Scientist: This site on a viral putative NADPH-dependent 7-cyano-7-deazaguanine reductase mixes greasy side chains with charges and polar loop backbone. How does a nanobody complement them all?

The target is: MKEIKKEDFPFGTIMESMKGEALKKRIKKAWDWPMDKLTLVPYVGEIAQTVEYAYPELTALCPVTGIQDLYDVRIRFIPNKHIPELKSLKFYFMNYRNLPISHEHIQAKIFKEFRQQIEPMFLEVELLVAVRGGIYTKVQYGE

The starting binder is: EVQLVESGGGVVQPGGSLRLSCVASRITSNVPVMAWYRQTPGNQRDWLATISKRGPFRYADSVKGRFTVSRDNAKNTVYLQMNSLRPEDTALYYCRDELGDYWGQGTLVTVSS

Here is the predicted structure of the unmutated complex.
Amino acid sequence: MKEIKKEDFPFGTIMESMKGEALKKRIKKAWDWPMDKLTLVPYVGEIAQTVEYAYPELTALCPVTGIQDLYDVRIRFIPNKHIPELKSLKFYFMNYRNLPISHEHIQAKIFKEFRQQIEPMFLEVELLVAVRGGIYTKVQYGE
Amino acid sequence: EVQLVESGGGVVQPGGSLRLSCVASRITSNVPVMAWYRQTPGNQRDWLATISKRGPFRYADSVKGRFTVSRDNAKNTVYLQMNSLRPEDTALYYCRDELGDYWGQGTLVTVSS
Repeated sequence: MKEIKKEDFPFGTIMESMKGEALKKRIKKAWDWPMDKLTLVPYVGEIAQTVEYAYPELTALCPVTGIQDLYDVRIRFIPNKHIPELKSLKFYFMNYRNLPISHEHIQAKIFKEFRQQIEPMFLEVELLVAVRGGIYTKVQYGE
Repeated sequence: EVQLVESGGGVVQPGGSLRLSCVASRITSNVPVMAWYRQTPGNQRDWLATISKRGPFRYADSVKGRFTVSRDNAKNTVYLQMNSLRPEDTALYYCRDELGDYWGQGTLVTVSS
């Protein structure tokens, strides 16, 4: 994974320090930040099983303050041709630890990148966010 | 809770074709993942094919090239087109809602001369 440096994501009040295009560009930079690839394992099972992976140690950074955000991430899918090798999935999650990214974008990025690599029959990604600042947040998408 | 009804089973000669249907009701949206299974007497149900609402589909090796799964979302219906039928395809055929774990009652296919 490409190492994140302080100058890649300068912190501060987004509303006051960044205009619409600059803010969008910063958000897009986090969205597009290259993560390690999943190692693909062929799935040859002749059943239509549902698989759930839970990883309670997902972390990333608040894009405004740089303070650590904590997540319980759950991935539920029905395999197609591939499943992820589990060590590579753990390292993929660990790639987020220093990325400044919002709750909604980290969930969508995980969904997008898992779907693109694994190409499952069904995918649901659920992200439960540790409470910070009094807002309870759950981010979920499945298809 | 979804209700699944299979139809289209019958008696056919070897080499013949049948098209099975599975209609889903008691739901307001399409079933995300549907699968076809078959069962012979004394045996467990064997998985045959799976189709996702979004397009991907898979087949068991025993039916690849002979069976095709498809869906009509407007009718909330999934199909199994069975070609080049063999006597060993004789079985009770079921559809299943994979996420909700609901089964139909099955439709019988008999392949004999």

Colleague: Every structure and outcome here is computed from a model of the interface, not measured. Numbering runs sequentially along each chain, without an antibody scheme. Each trial starts from, and is compared with, the best so far, the working design.

Scientist: What do I51V and S52V do in the binder's CDR2?

Colleague: They are predicted to weaken binding. Binder S52 starts out packed against target M121 and hydrogen-bonded to its backbone, while I51 only grazes it. Valine lacks serine's hydroxyl, but the variant cannot be placed reliably, so the cause is uncertain.

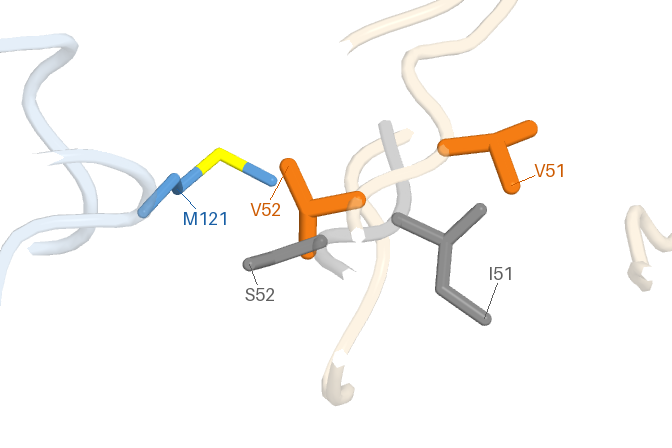
I51V and S52V beside target M121, with old side chains gray, new ones orange and target residues blue. Throughout, dashed lines are the polar contacts of just the one model drawn; the text counts only contacts that most of the models share.

Scientist: And R54F in CDR2 with L99F in CDR3?

Colleague: Predicted affinity decreases. Phenylalanine cannot keep R54's salt bridge to target E143, and is bulkier than the leucine resting on target I78 and F122. No dependable bound structure emerges to show which matters.

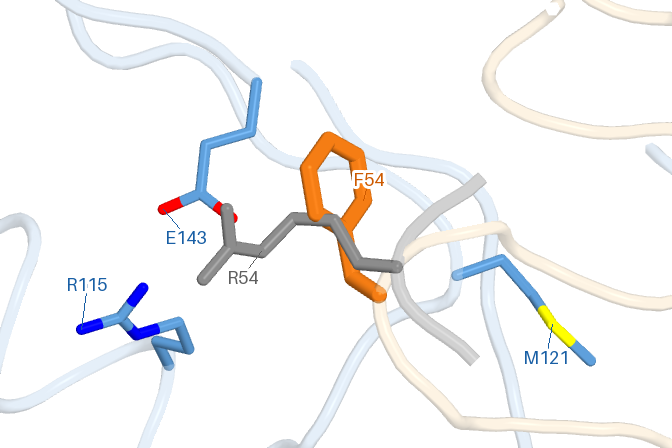
R54F with target R115, M121 and E143.

Scientist: What about P56L and F57T in CDR2?

Colleague: Predicted binding is improved, and both enter the working design. Proline's packing on target M121 gives way to light leucine contacts with N80, E119, P120 and M121, while binder position 57 stays peripheral. Binder S52 loses its hydrogen bond and R54 its packing on target E143, so the contacts don't explain the gain.

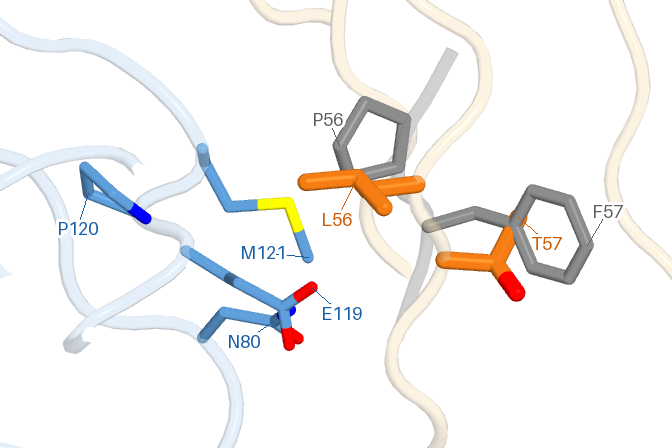
P56L and F57T with target N80, E119, P120 and M121.

Scientist: How does R58N in CDR2 fare with L99W?

Colleague: Predicted affinity decreases sharply. Binder R58 lies against target Y43, N80 and M121 and hydrogen-bonds to the backbone of G45, I47 and N80. The shorter asparagine keeps only the N80 bond. Tryptophan retains target F122 but loses I78, so either replacement could contribute.

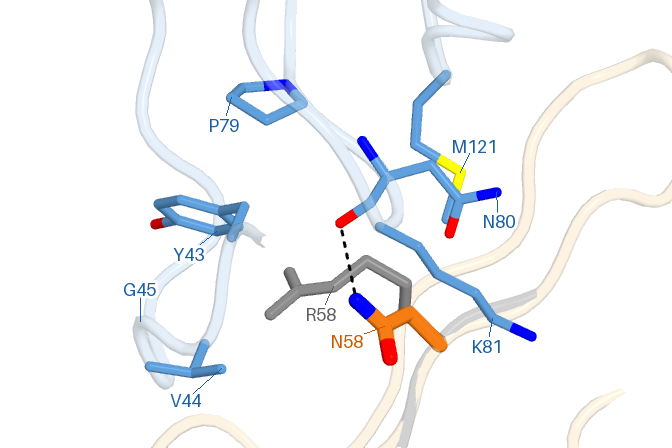
R58N with target Y43, G45, N80 and M121.

Scientist: What happens with E98V and D101E in CDR3?

Colleague: They are predicted to strengthen binding greatly, and both are carried forward. Valine keeps glutamate's contact with target A48 and adds I78, while binder position 101 has no stable contact either way. Trading a charge for a hydrocarbon on this nonpolar patch plausibly helps, though the trial doesn't isolate it.

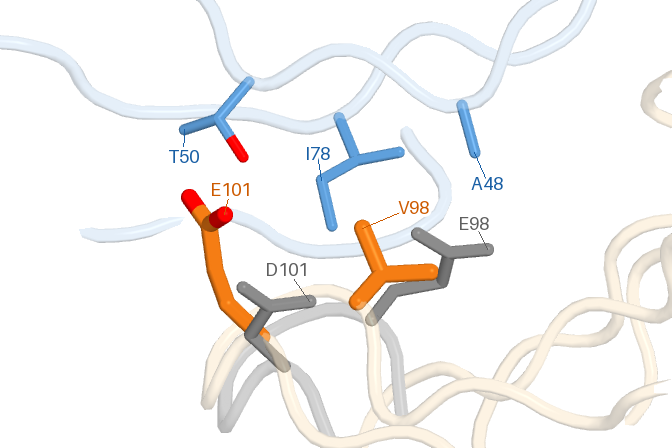
E98V and D101E with target A48, T50 and I78.

Scientist: And S52A with R58Y?

Colleague: Predicted binding is much reduced. Alanine still sits against target M121. Tyrosine contacts target Y43 and bonds to its backbone, but gives up arginine's other partners. A rigid ring with one hydroxyl probably cannot replace a flexible side chain with several hydrogen-bond donors.

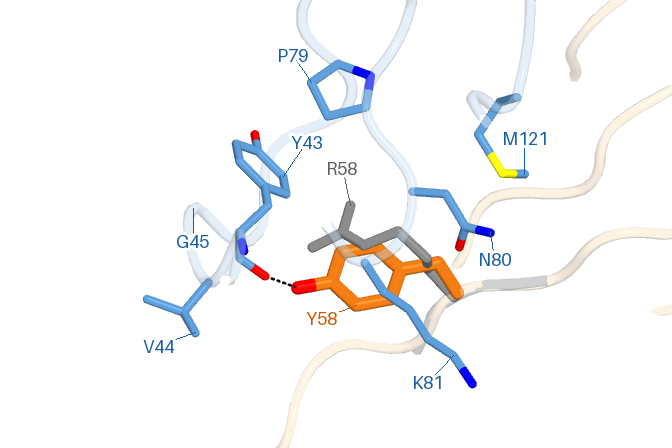
R58Y with target Y43, G45, N80 and M121.

Scientist: What about V33W in CDR1 and R96V in CDR3?

Colleague: There is a large decrease in predicted affinity. Binder V33 nestles against target I78 and M121, whereas R96 only brushes A48. Tryptophan may be too big there, but without a trustworthy model of the complex that remains a guess.

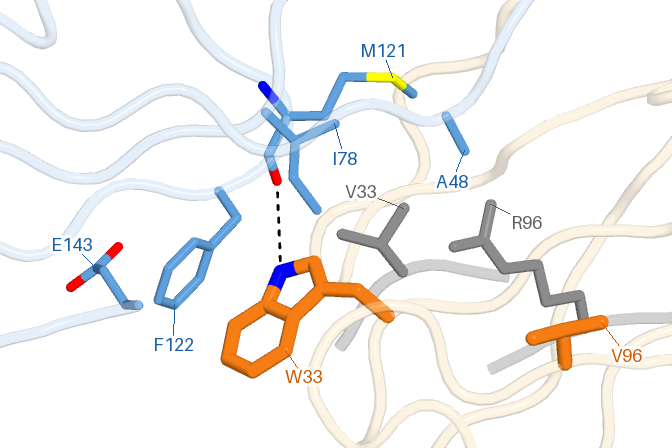
V33W and R96V with target A48, I78 and M121.

Scientist: Suppose the binder's CDR2 takes T50Y and R58I?

Colleague: That is predicted to weaken binding greatly. Tyrosine leaves target M121 for I47 and A48, bonding to A48's backbone. Isoleucine touches target N80 and M121, but its side chain cannot make arginine's hydrogen bonds. Binder W47, D61 and V98 also lose contacts, suggesting a disturbed fit along the target loop.

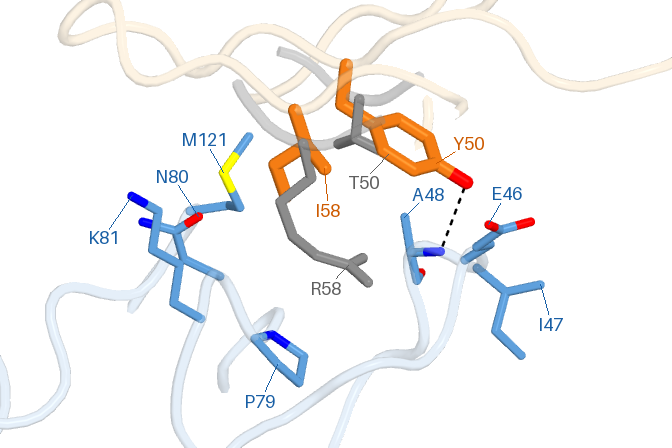
T50Y and R58I with target I47, A48, N80 and M121.

Scientist: And T50A with L99F?

Colleague: Predicted binding is reduced. Alanine preserves the contact with target M121. Phenylalanine keeps target F122 but trades I78 for R76, and binder R54 loses its salt bridge. Like tryptophan, this ring may fit beside I78 less well than leucine.

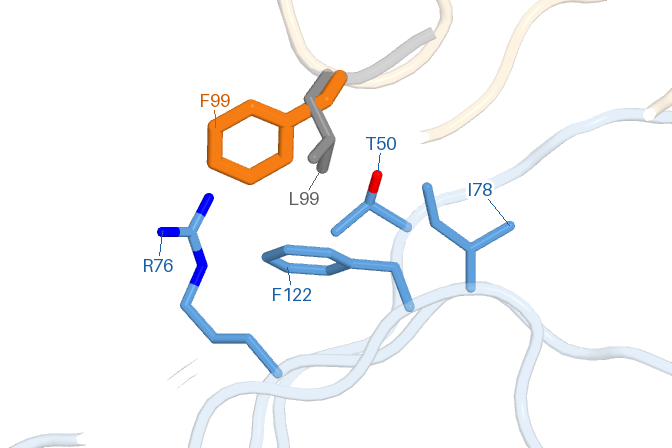
L99F with target R76, I78 and F122.

Scientist: What comes of V33I with the reversion L56P?

Colleague: Predicted affinity drops steeply. Isoleucine adds target F122 to valine's contacts, but proline no longer reaches target E119 or P120, and binder S52 comes away from M121. Crowding or a stiffened CDR2 could be responsible; an added contact need not mean a better fit.

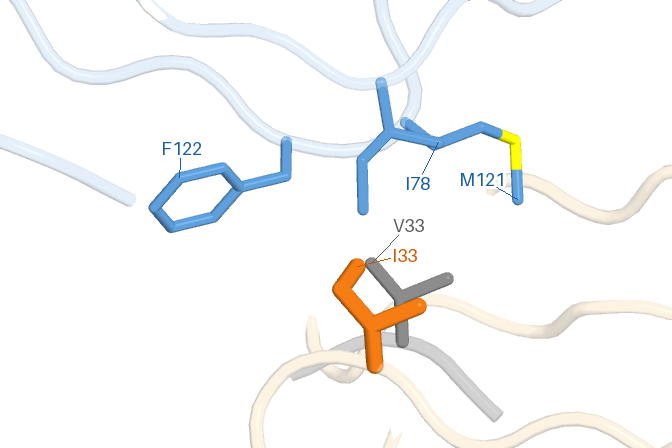
V33I with target I78, M121 and F122.

Scientist: How about T50S and R58H?

Colleague: The pair is predicted to weaken binding. Serine, lacking threonine's methyl, only skims target M121. Histidine stays against target Y43 and N80 but loses M121 and the backbone hydrogen bonds, presumably for lack of reach.

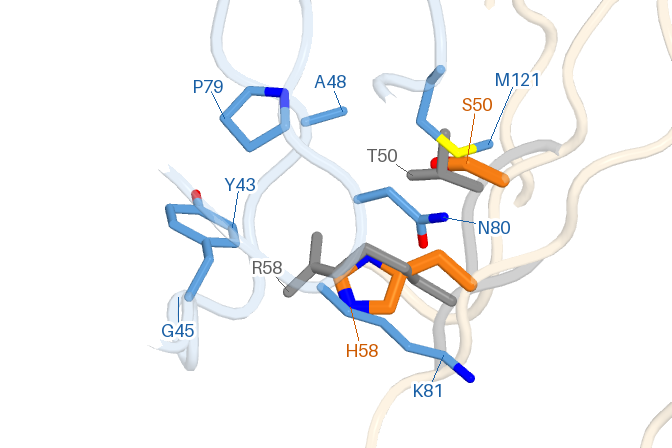
T50S and R58H with target Y43, G45, N80 and M121.

Scientist: And T50V with V98I?

Colleague: Predicted binding is essentially unchanged, so the working design stays. Valine still meets target M121, and isoleucine still covers A48 and I78, although binder R54's salt bridge disappears. The threonine hydroxyl appears dispensable.

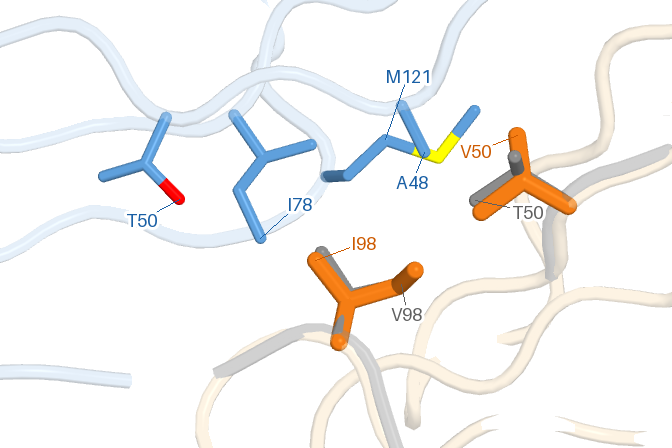
T50V and V98I with target A48, I78 and M121.

Scientist: What does T50A do alongside L56Y?

Colleague: Predicted affinity holds about level, and neither is kept. Alanine maintains the target M121 contact, tyrosine settles against N80 and E119, and binder R54 again loses its salt bridge. This hints that L99F was the liability when paired with T50A, unless tyrosine compensates here.

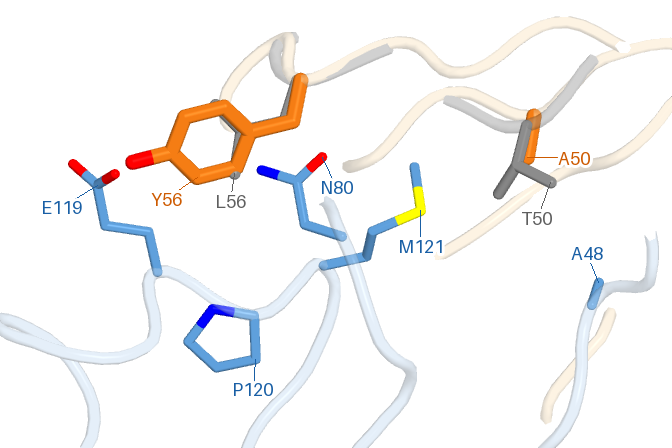
T50A and L56Y with target N80, E119 and M121.

Scientist: And S52T with R96F?

Colleague: Predicted affinity decreases. Threonine keeps serine's contact with target M121, while phenylalanine finds no lasting partner. Binder V33 shifts from target M121 to F122, and framework residues Y37 and W47 gain contacts with target A48. The extra methyl may nudge the interface, but the cause is unclear.

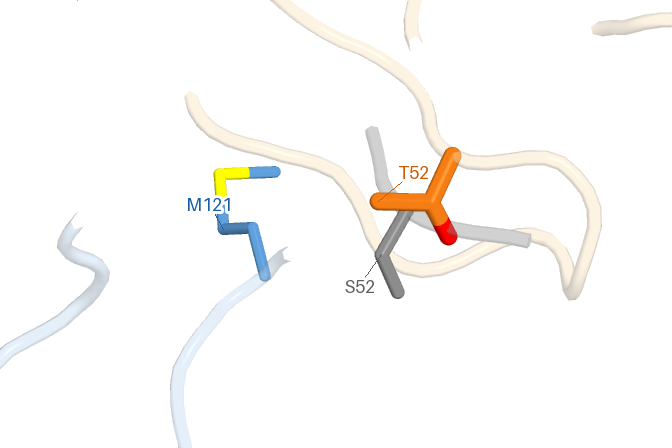
S52T with target M121.

Scientist: What about L56E and R96T?

Colleague: They leave predicted binding about the same and aren't adopted. Glutamate, like leucine, only brushes target N80, P120 and M121. Threonine loses arginine's faint contact with target A48, whose backbone gains a bond from binder Y37. Both replaced positions seem peripheral.

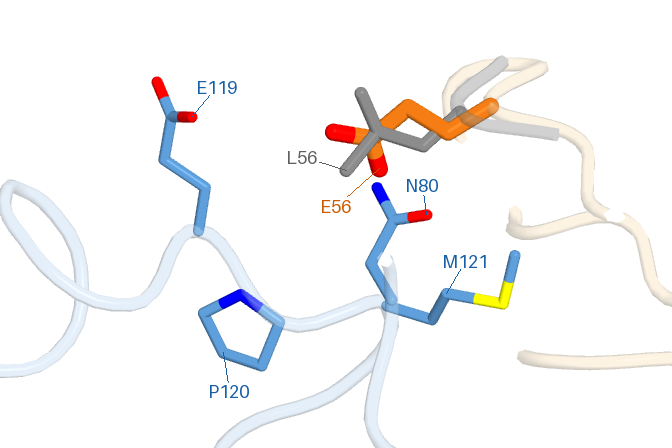
L56E with target N80, E119, P120 and M121.

Scientist: How do L56V and R58K fare?

Colleague: Predicted binding is reduced. Valine makes only glancing contacts. Lysine keeps the positive charge, the target M121 contact and backbone bonds to G45 and N80, but loses the I47 bond and packing against Y43 and N80. Arginine's broad, flat tip therefore seems to matter beyond its charge.

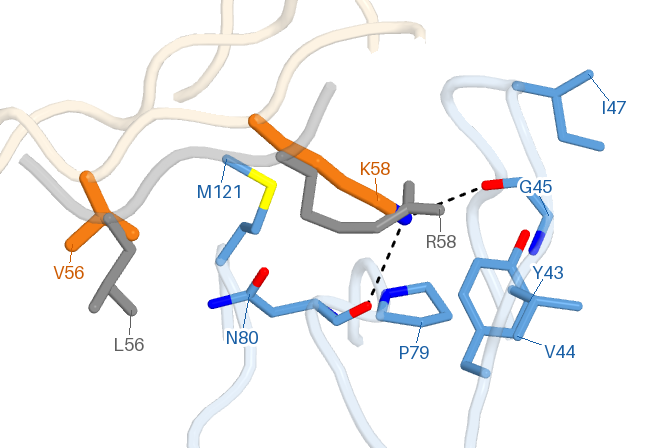
L56V and R58K with target Y43, G45, I47, N80 and M121.

Scientist: And P32W in CDR1 with R54H?

Colleague: Predicted affinity hardly moves, so neither is retained. Where proline grazes target F122, tryptophan lies against F122 and E143. Histidine gives up the salt bridge to target E143 but may ease repulsion from target R115. Gains and losses may cancel.

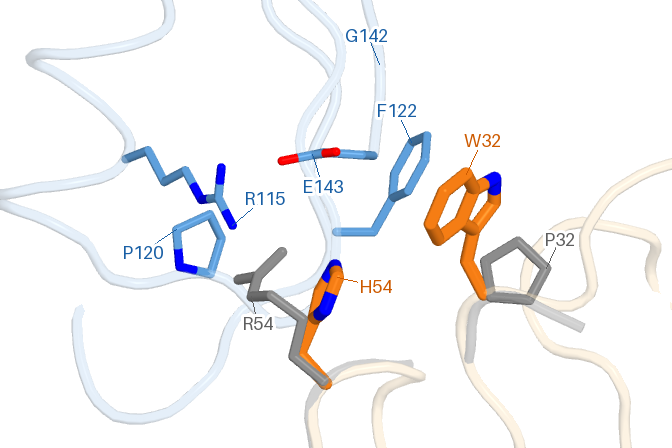
P32W and R54H with target R115, F122 and E143.

Scientist: What about A35H in CDR1 with L56V?

Colleague: They are predicted to weaken binding greatly. Histidine presses on target A48 and valine on M121, both previously light contacts. Meanwhile binder V98 loses target A48, V33 loses M121, and R58 loses its bond to N80. The larger histidine may displace its neighbours, though valine's share is unresolved.

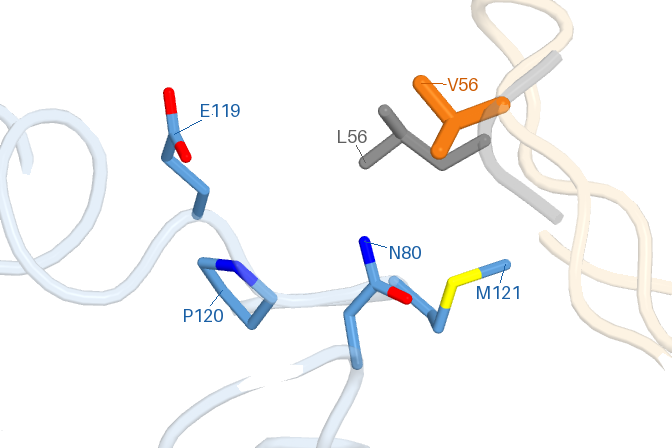
L56V with target N80, E119, P120 and M121.

Scientist: Which design comes out best overall?

Colleague: The one carrying P56L, F57T, E98V and D101E. Its predicted binding is much improved over the start, with moderate confidence in the modelled interface.

Its sequence is: EVQLVESGGGVVQPGGSLRLSCVASRITSNVPVMAWYRQTPGNQRDWLATISKRGLTRYADSVKGRFTVSRDNAKNTVYLQMNSLRPEDTALYYCRDVLGEYWGQGTLVTVSS

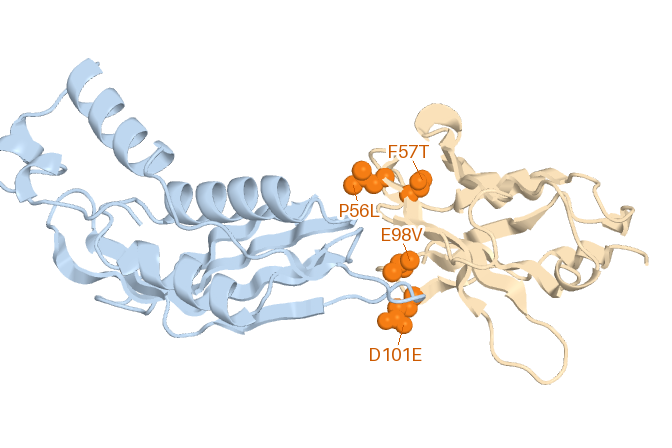
The final complex, with the target pale blue, the binder pale orange and side chains differing from the start as orange spheres.

Scientist: So what does this target want from a binder?

Colleague: The predictions favor arginine at binder position 58, bonding to the target's loop backbone, with framework W47 and D61 lying along target E46. They favor aliphatic side chains over target A48, I78, M121 and F122: valine at binder position 33, valine or isoleucine at 98, and leucine at 99. Beside target M121, they favor serine at binder position 52 and threonine, valine or possibly alanine at 50. Binder position 56 accepts leucine, tyrosine or glutamate, and R54's salt bridge appears optional.

They argue against replacing binder R58, restoring proline at 56, enlarging 33 or 35, or putting aromatic rings at 50 or 99. Because the replacements come in pairs, each of these preferences remains an inference.